Scientist: The target is an SGNH hydrolase-type esterase domain-containing protein from Paenibacillus: MSLSATISNLENGKHQHIVVYGTSLTEGGAWVSGLKEILDRRFPGQVKLTNSAKAAQWSGWGVEHLEERVIAFAPDAVFLEFAINDSYLPYQTSITKCGENLNALIDRLRAANKNCEILLMTMNPPVREHLEIRPLIEQYYQVYRDTARLRGLLLIDHYPVWRRMLDENPAEFDRLIPDGIHPSDEGSTTITLAEIVKTWL

The starting binder is a nanobody: DVQLQESGGGLVQAGGSLRLSCAASGSTDLLISMGWWRQAPGKEREFVARIDILGSTRLADSVKGRFTISIDSAENTLALQMNRLKPEDTAVYYCFAQDVGDYWGQGTQVTVSS

In silico complex, binder last:
Amino acid sequence: MSLSATISNLENGKHQHIVVYGTSLTEGGAWVSGLKEILDRRFPGQVKLTNSAKAAQWSGWGVEHLEERVIAFAPDAVFLEFAINDSYLPYQTSITKCGENLNALIDRLRAANKNCEILLMTMNPPVREHLEIRPLIEQYYQVYRDTARLRGLLLIDHYPVWRRMLDENPAEFDRLIPDGIHPSDEGSTTITLAEIVKTWL
Amino acid sequence: DVQLQESGGGLVQAGGSLRLSCAASGSTDLLISMGWWRQAPGKEREFVARIDILGSTRLADSVKGRFTISIDSAENTLALQMNRLKPEDTAVYYCFAQDVGDYWGQGTQVTVSS
């Protein structure tokens, strides 16, 4: 039996609606289309996937737009990733506020559907100028790890596989994340999606 | 597990063409990408081409413009079309597939004579 209620339901022939909610790493992430393709191959006709993510947005925007972008779809599962933009200094979102907003998202999703499965994600490390404007990024990702543990939620922790690549093969890292923050389509598919499959499926 | 079976290797004159095939079987529903690597005598295995679950491809610089990778979804078969072959392309070609793990075929010999 899968650790995911969503995957278990799919294995039992039930239809599931998945919403992905987050930043540019999700709105334009090839991993989303790749995930849909994998799920369609494994569970034909059972999966609807809605991409409600929005580039340049952070958890405050996420709280404000949760109703129309997520709750209105009555999802069975929701992926959340806002940490990378919460960490962006100009958005003035403290580590404490990041945690408060994340918990507000979780609380409202559970209030709308107590059976909604919520998956938290860290993401890839920013580098160069993107790290300079996000000097505390690791602490923001740690909020997601801590919240998943404390709330009993699934976590997909993308940071370690990318961190290892950056440390051990920086040329490959640069090829797969050429602008220093957004994985290429290949990076999103072969690294980001692979971690989701490994952890969730 | 995933099993990979290559075919289509052989001897060809420089400037000629070959088409390699790789049939994937077993638990293939989680495959993210498939591709080809090659190993010449005395050298390390090197990347040749990859196609991912969305149909996007990448080829090594040494084969761009000469090789094409494709997948036949009806037969669940990966193909490598190799044109304008050079003696430097002589190698054992291995089919590769990725899910959470890595899977390799047994390899097929390609020999390009001058």

How does it sit?

Colleague: Every structure and effect on binding here is a computed estimate, not a measurement. Numbering runs sequentially along each chain, without an antibody scheme.

The nanobody lies across a mostly helical surface. In CDR1, L30 rests on target V197, I32 nestles against target T189, L193 and A194, and D29 forms a salt bridge with target R42. In CDR2, D52, I53 and L54 lie against the helices, while R50 and R58 pair with target E186. In CDR3, Q98 hydrogen-bonds to the backbone of target T190, and V100 meets target V197 and K198.

Scientist: Should I expect I32->A to leave binding intact, or change it?

Colleague: Change it, much for the worse, in the prediction. Isoleucine covers target T189, L193 and A194, and with alanine the nanobody has no reliable placement. A methyl group is probably too small for this largely nonpolar patch.

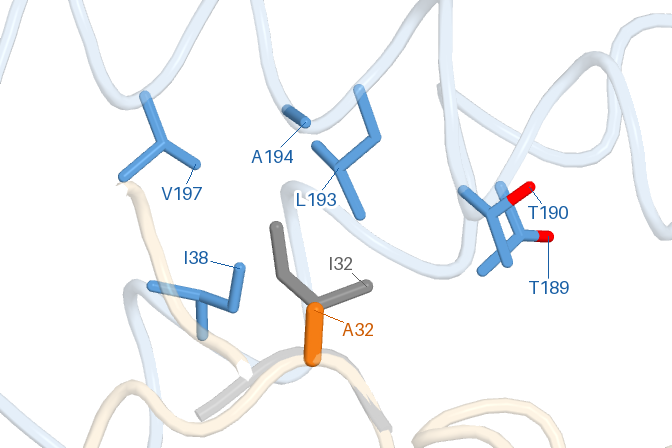
I32->A overlaid on the earlier pose near target T189, L193 and A194, with the old side chain gray, the new one orange and target residues blue. Only one of the repeated predictions is pictured each time, with dashes for its possible hydrogen bonds; the text goes by what most predictions agree on, which may be fewer bonds.

Scientist: Should L30->P/L54->F/R58->A be considered a gain-of-binding variant?

Colleague: No, predicted binding falls sharply, with no convincing docked arrangement. Before, L30 meets target V197, L54 lies on target S33 and G34, and R58 pairs with target E186. Proline might distort the loop, phenylalanine might crowd the helix, and alanine removes a charge, but their effects can't be separated.

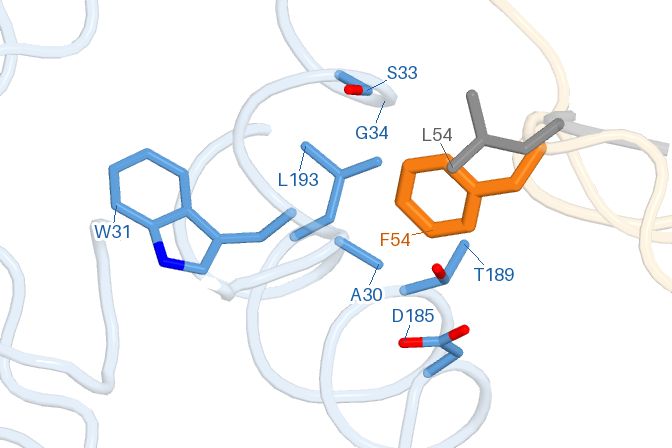
L54->F overlaid on the earlier pose near target S33 and G34.

Scientist: Claim: D52->L binds better than the running best. Agree or disagree?

Colleague: Agree, it is predicted to bind better. Aspartate touches target T189, while leucine also reaches target E186, and binder L54 gains contact with target E37. Replacing a negative charge near a glutamate with nonpolar surface plausibly helps. This mutation is carried forward.

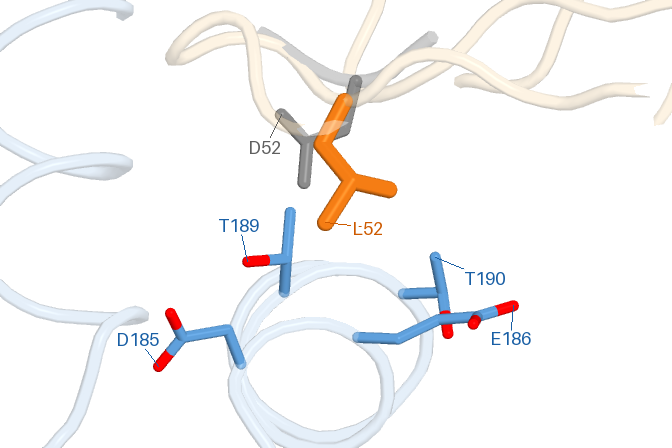
D52->L beside target E186 and T189.

Scientist: Does I53->L/L54->S/Q98->E show enhanced affinity over the running best?

Colleague: No, predicted affinity is greatly diminished, and the binding position becomes uncertain. I53 and L54 cover the target helix around E37, and Q98 bonds to the backbone of target T190. Serine offers less surface and glutamate cannot donate a hydrogen bond, though any of the mutations could be responsible.

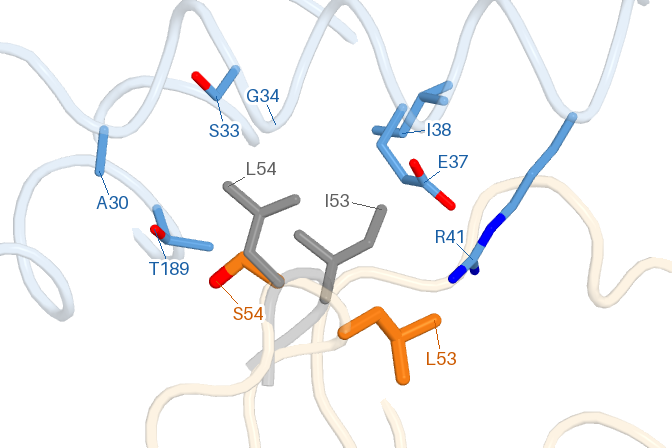
I53->L and L54->S overlaid on the earlier pose near target G34, E37 and I38.

Scientist: Would D29->H/V100->A leave binding intact?

Colleague: Yes, modelled binding is about the same. H29 still touches target R42 without the salt bridge, A100 keeps target K198 but loses V197, and binder I32 picks up target T190. That salt bridge seems dispensable. The running best stays unchanged.

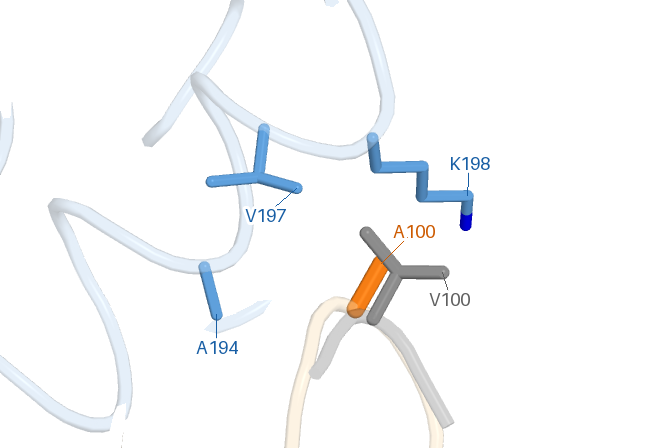
V100->A beside target V197 and K198.

Scientist: Is L52->N/I53->R a gain-of-binding variant?

Colleague: No, it suffers a large predicted loss, and no dependable complex emerges. L52 lies against target E186 and T189, and I53 against target E37, I38 and R41. Both replacements are polar, and arginine may be repelled by target R41.

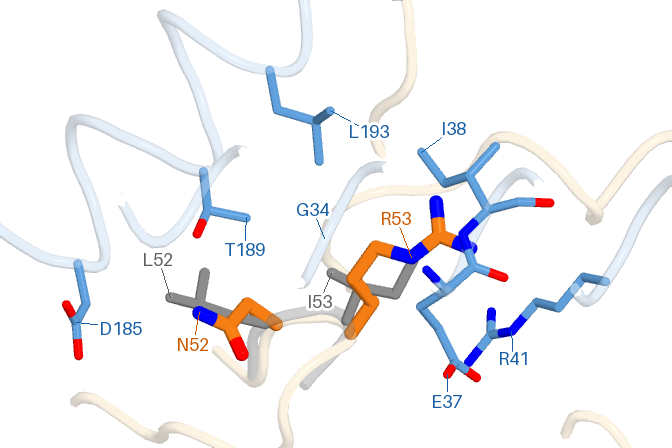
L52->N/I53->R overlaid on the earlier pose near target E37, R41 and T189.

Scientist: Suppose I claim R50->W/I53->T/R58->L beats the running best. Do you agree?

Colleague: I disagree; it is expected to bind far worse, and its placement is unresolved. Both arginines that pair with target E186 are gone, and threonine offers less nonpolar surface to target I38. Lost charge pairing is a plausible cause, but it isn't isolated.

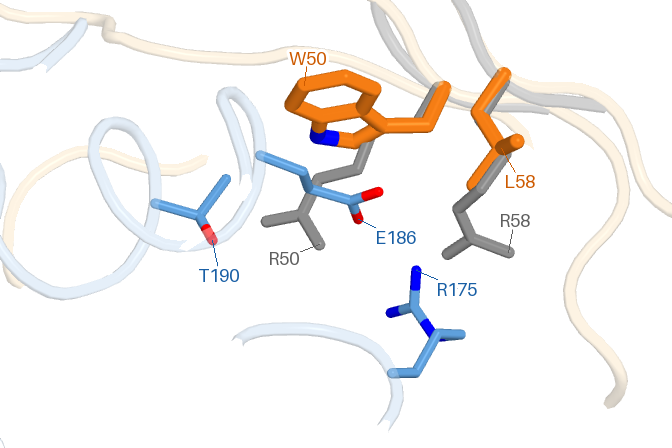
R50->W and R58->L overlaid on the earlier pose near target R175 and E186.

Scientist: Is affinity enhanced with L30->V/S33->L/L52->M?

Colleague: No, computed affinity drops steeply, leaving no trustworthy new contacts. In the running best, L30 meets target R42 and V197, binder S33 grazes target T190, and L52 meets target E186 and T189. Valine may fall short, or the other replacements may crowd the interface.

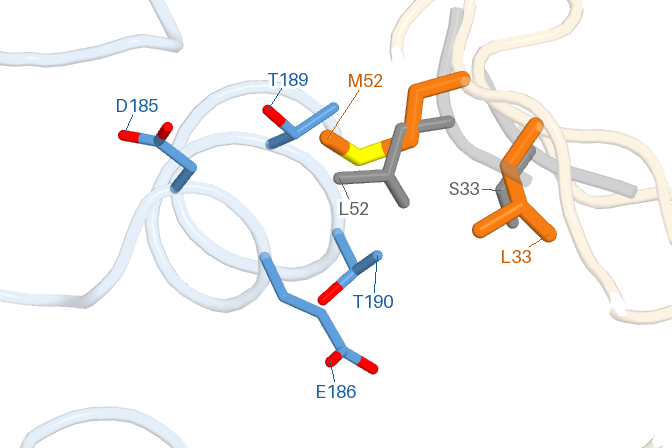
S33->L and L52->M beside target E186, T189 and T190.

Scientist: Should I expect I32->L/L52->Y/V100->R to change binding?

Colleague: Yes, the prediction is far worse. L32 trades target T189 for I38, and Y52 hydrogen-bonds to target E186 but leaves T189 for T190. R100 gives up target V197 and bonds to the backbone of target L201, close to the positive target R42. Binder R50 and L54 also lose packing. Repulsion and bulk may outweigh the new hydrogen bonds.

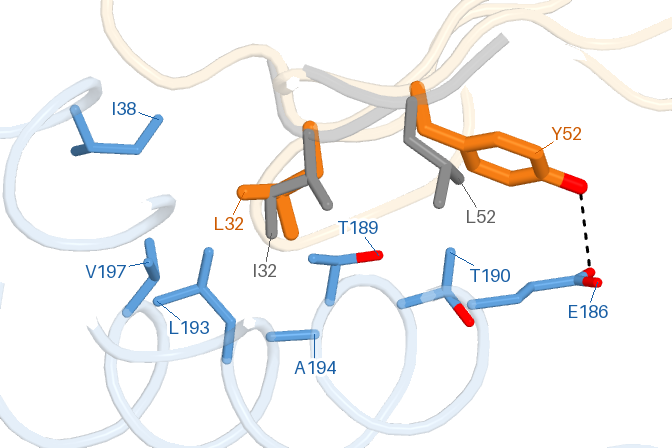
I32->L and L52->Y beside target I38, E186 and L193.

Scientist: Does S33->K in the binder count as a gain of binding?

Colleague: No, it is predicted to lose binding. Lysine presses on target T190, which serine only brushes, but binder R50 and Q98 stop packing there, as does R58 against target E186. The long, positive side chain seems to displace its neighbours.

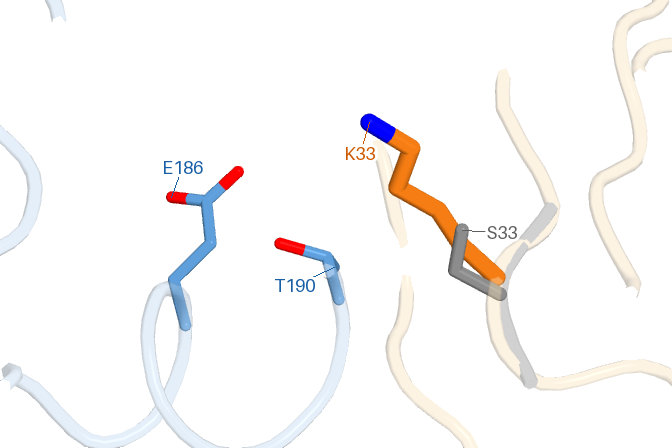
Binder S33->K beside target E186 and T190.

Scientist: Claim: L31->I/V100->A is a better binder than the running best. Agree or disagree?

Colleague: Agree, modelled binding improves, and both mutations are kept. The contacts don't explain why: position 31 still only skims target R41, and alanine meets target V197 and K198 as valine does.

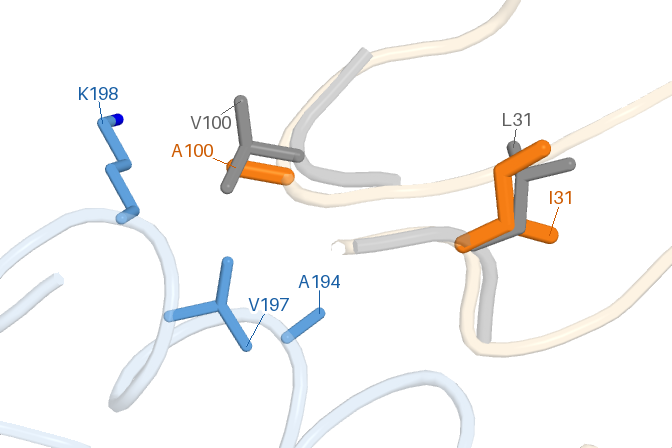
L31->I/V100->A, with target A194, V197 and K198.

Scientist: Does I53->V/S56->K/D102->Y show enhanced affinity?

Colleague: Yes, predicted affinity is enhanced, and this becomes the running best. K56 forms a salt bridge with target D185, where serine has no lasting contact. V53 keeps target E37 but releases I38 and R41, and position 102 has no stable contact either way. Binder R50 and R58 gain packing on target E186 and R175, respectively. The new charge pair is a tempting explanation, but this trial doesn't isolate it.

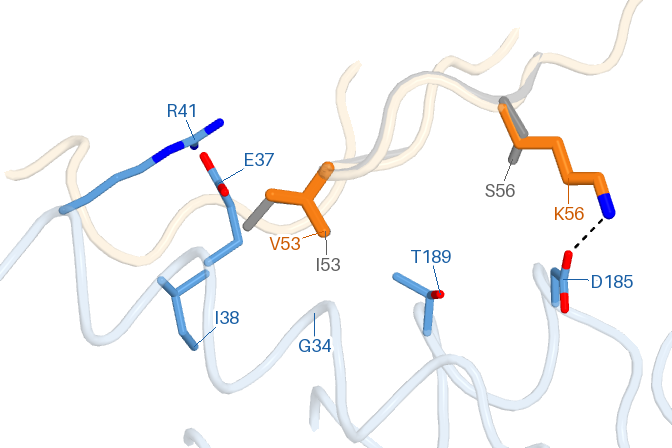
I53->V and S56->K beside target E37 and D185.

Scientist: Will L30->A/S33->I leave binding intact, or change it?

Colleague: Change it, with a large predicted loss and no well-defined complex. L30 now spans target V197 and L201, probably beyond alanine's reach, while isoleucine adds bulk where binder S33 lightly touches target T190. Either could hurt.

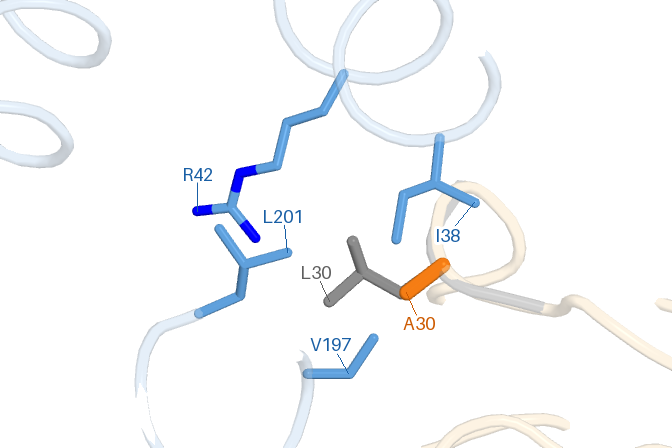
L30->A overlaid on the earlier pose near target V197 and L201.

Scientist: Should A100->S be considered a gain-of-binding variant?

Colleague: No, it is neutral in the prediction and isn't kept. Serine meets target V197 and K198 like alanine, although binder R50 loses packing against target E186. A small polar group seems tolerable here.

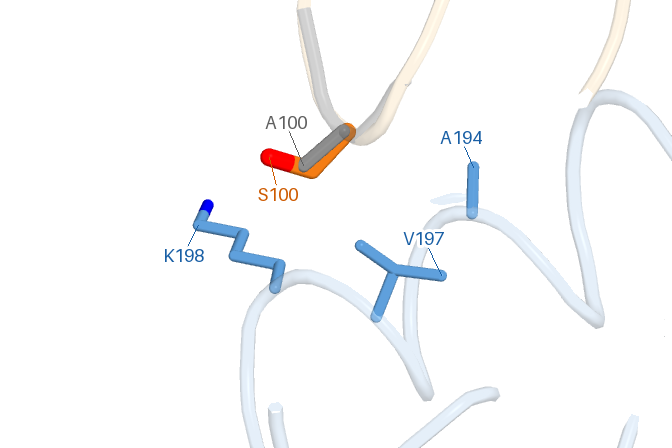
A100->S beside target V197 and K198.

Scientist: Say I claim I32->L binds better than the running best. Agreed?

Colleague: No; modelled binding is about equal, so I32 stays. Leucine keeps target I38, L193 and A194 and exchanges T189 for V197. Given the alanine result, nonpolar bulk seems to matter more than branching. It also suggests that the loss with I32->L/L52->Y/V100->R involves the other mutations.

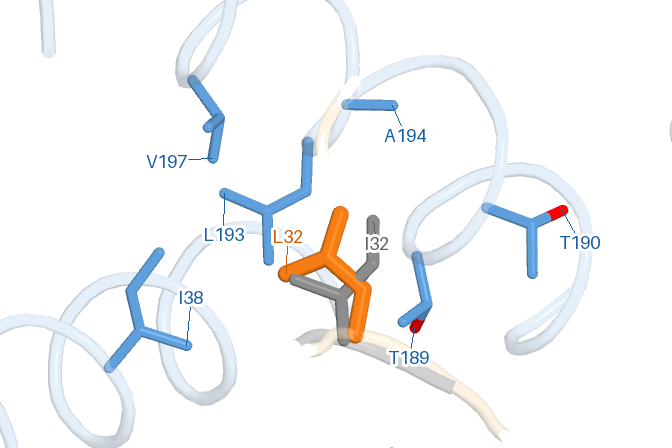
I32->L beside target I38, L193, A194 and V197.

Scientist: Does L30->G/I31->W/K56->N enhance affinity?

Colleague: No, expected affinity is much diminished. G30 abandons target V197 and L201 and merely grazes I38. W31 leans on target R41, which isoleucine only brushes, and N56 loses the salt bridge to target D185. Packing also shifts at binder I32, R50 and A100. Losing the leucine is a likely contributor, though unproven.

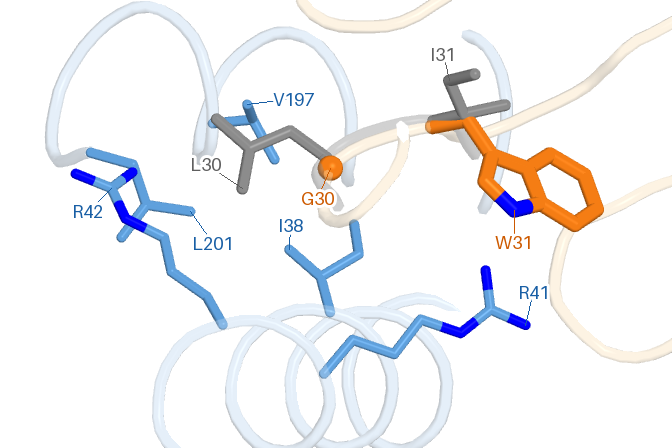
L30->G and I31->W beside target R41, V197 and L201.

Scientist: Should I expect D29->M to leave binding intact?

Colleague: Yes, predicted binding is intact, and the running best keeps D29. Both side chains lie against target R41 and R42, so a negative charge seems unnecessary, in line with the histidine variant.

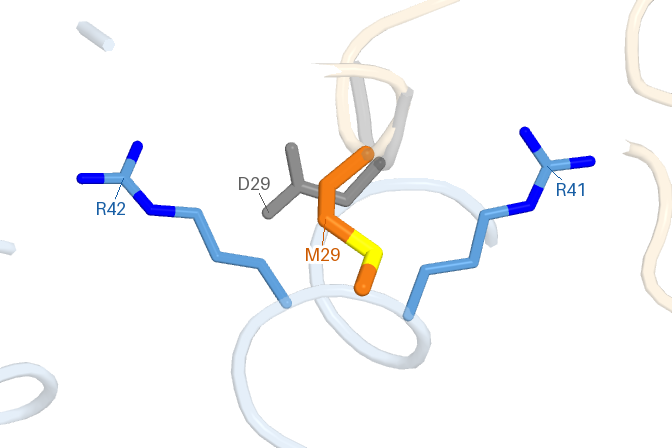
D29->M beside target R41 and R42.

Scientist: Is K56->S a gain-of-binding variant?

Colleague: No, computed binding is about unchanged, and K56 stays. Serine gives up the salt bridge to target D185 at no evident cost. The earlier gain therefore probably owes more to I53->V, D102->Y or both, though their contacts don't show how.

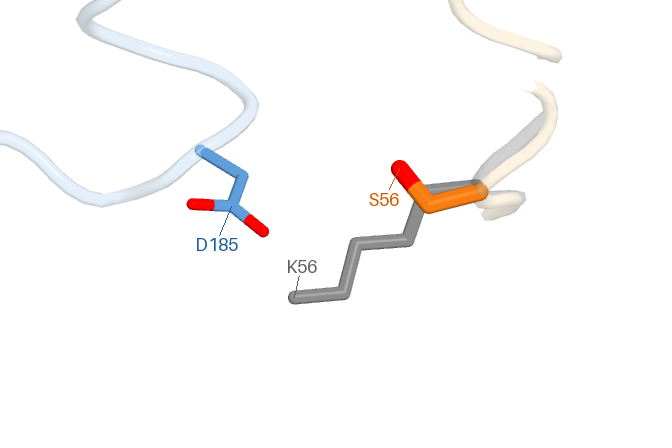
K56->S beside target D185.

Scientist: Which design is best overall?

Colleague: The one carrying L31->I/D52->L/I53->V/S56->K/V100->A/D102->Y. It has a confidently modelled interface and is predicted to bind far better than the start: DVQLQESGGGLVQAGGSLRLSCAASGSTDLIISMGWWRQAPGKEREFVARILVLGKTRLADSVKGRFTISIDSAENTLALQMNRLKPEDTAVYYCFAQDAGYYWGQGTQVTVSS

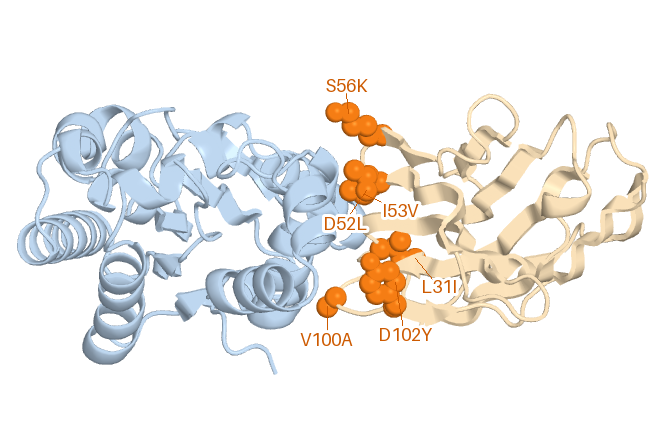
The final complex, with the target pale blue, the binder pale orange and side chains that differ from the start as orange spheres.

Scientist: What does this target want from a binder?

Colleague: The predictions favor nonpolar side chains fitted to its helices. The clearest cases are isoleucine or leucine at binder position 32, against target I38, L193 and A194, and leucine over aspartate at 52, beside target E186 and T189. They also favor keeping L30 on target V197 and L201, L54 on the helix around target G34, R50 and R58 paired with target E186, and Q98 bonded to target T190, though that evidence comes from combined mutations.

Valine suffices at binder position 53, and alanine or serine at 100, while the charges at 29 and 56 look optional. The predictions argue against cutting 32 down to alanine or putting lysine at 33. Less certainly, they discourage other bulky residues at 33, shrinking 30, and arginine at 53 or 100, near the target's own R41 and R42.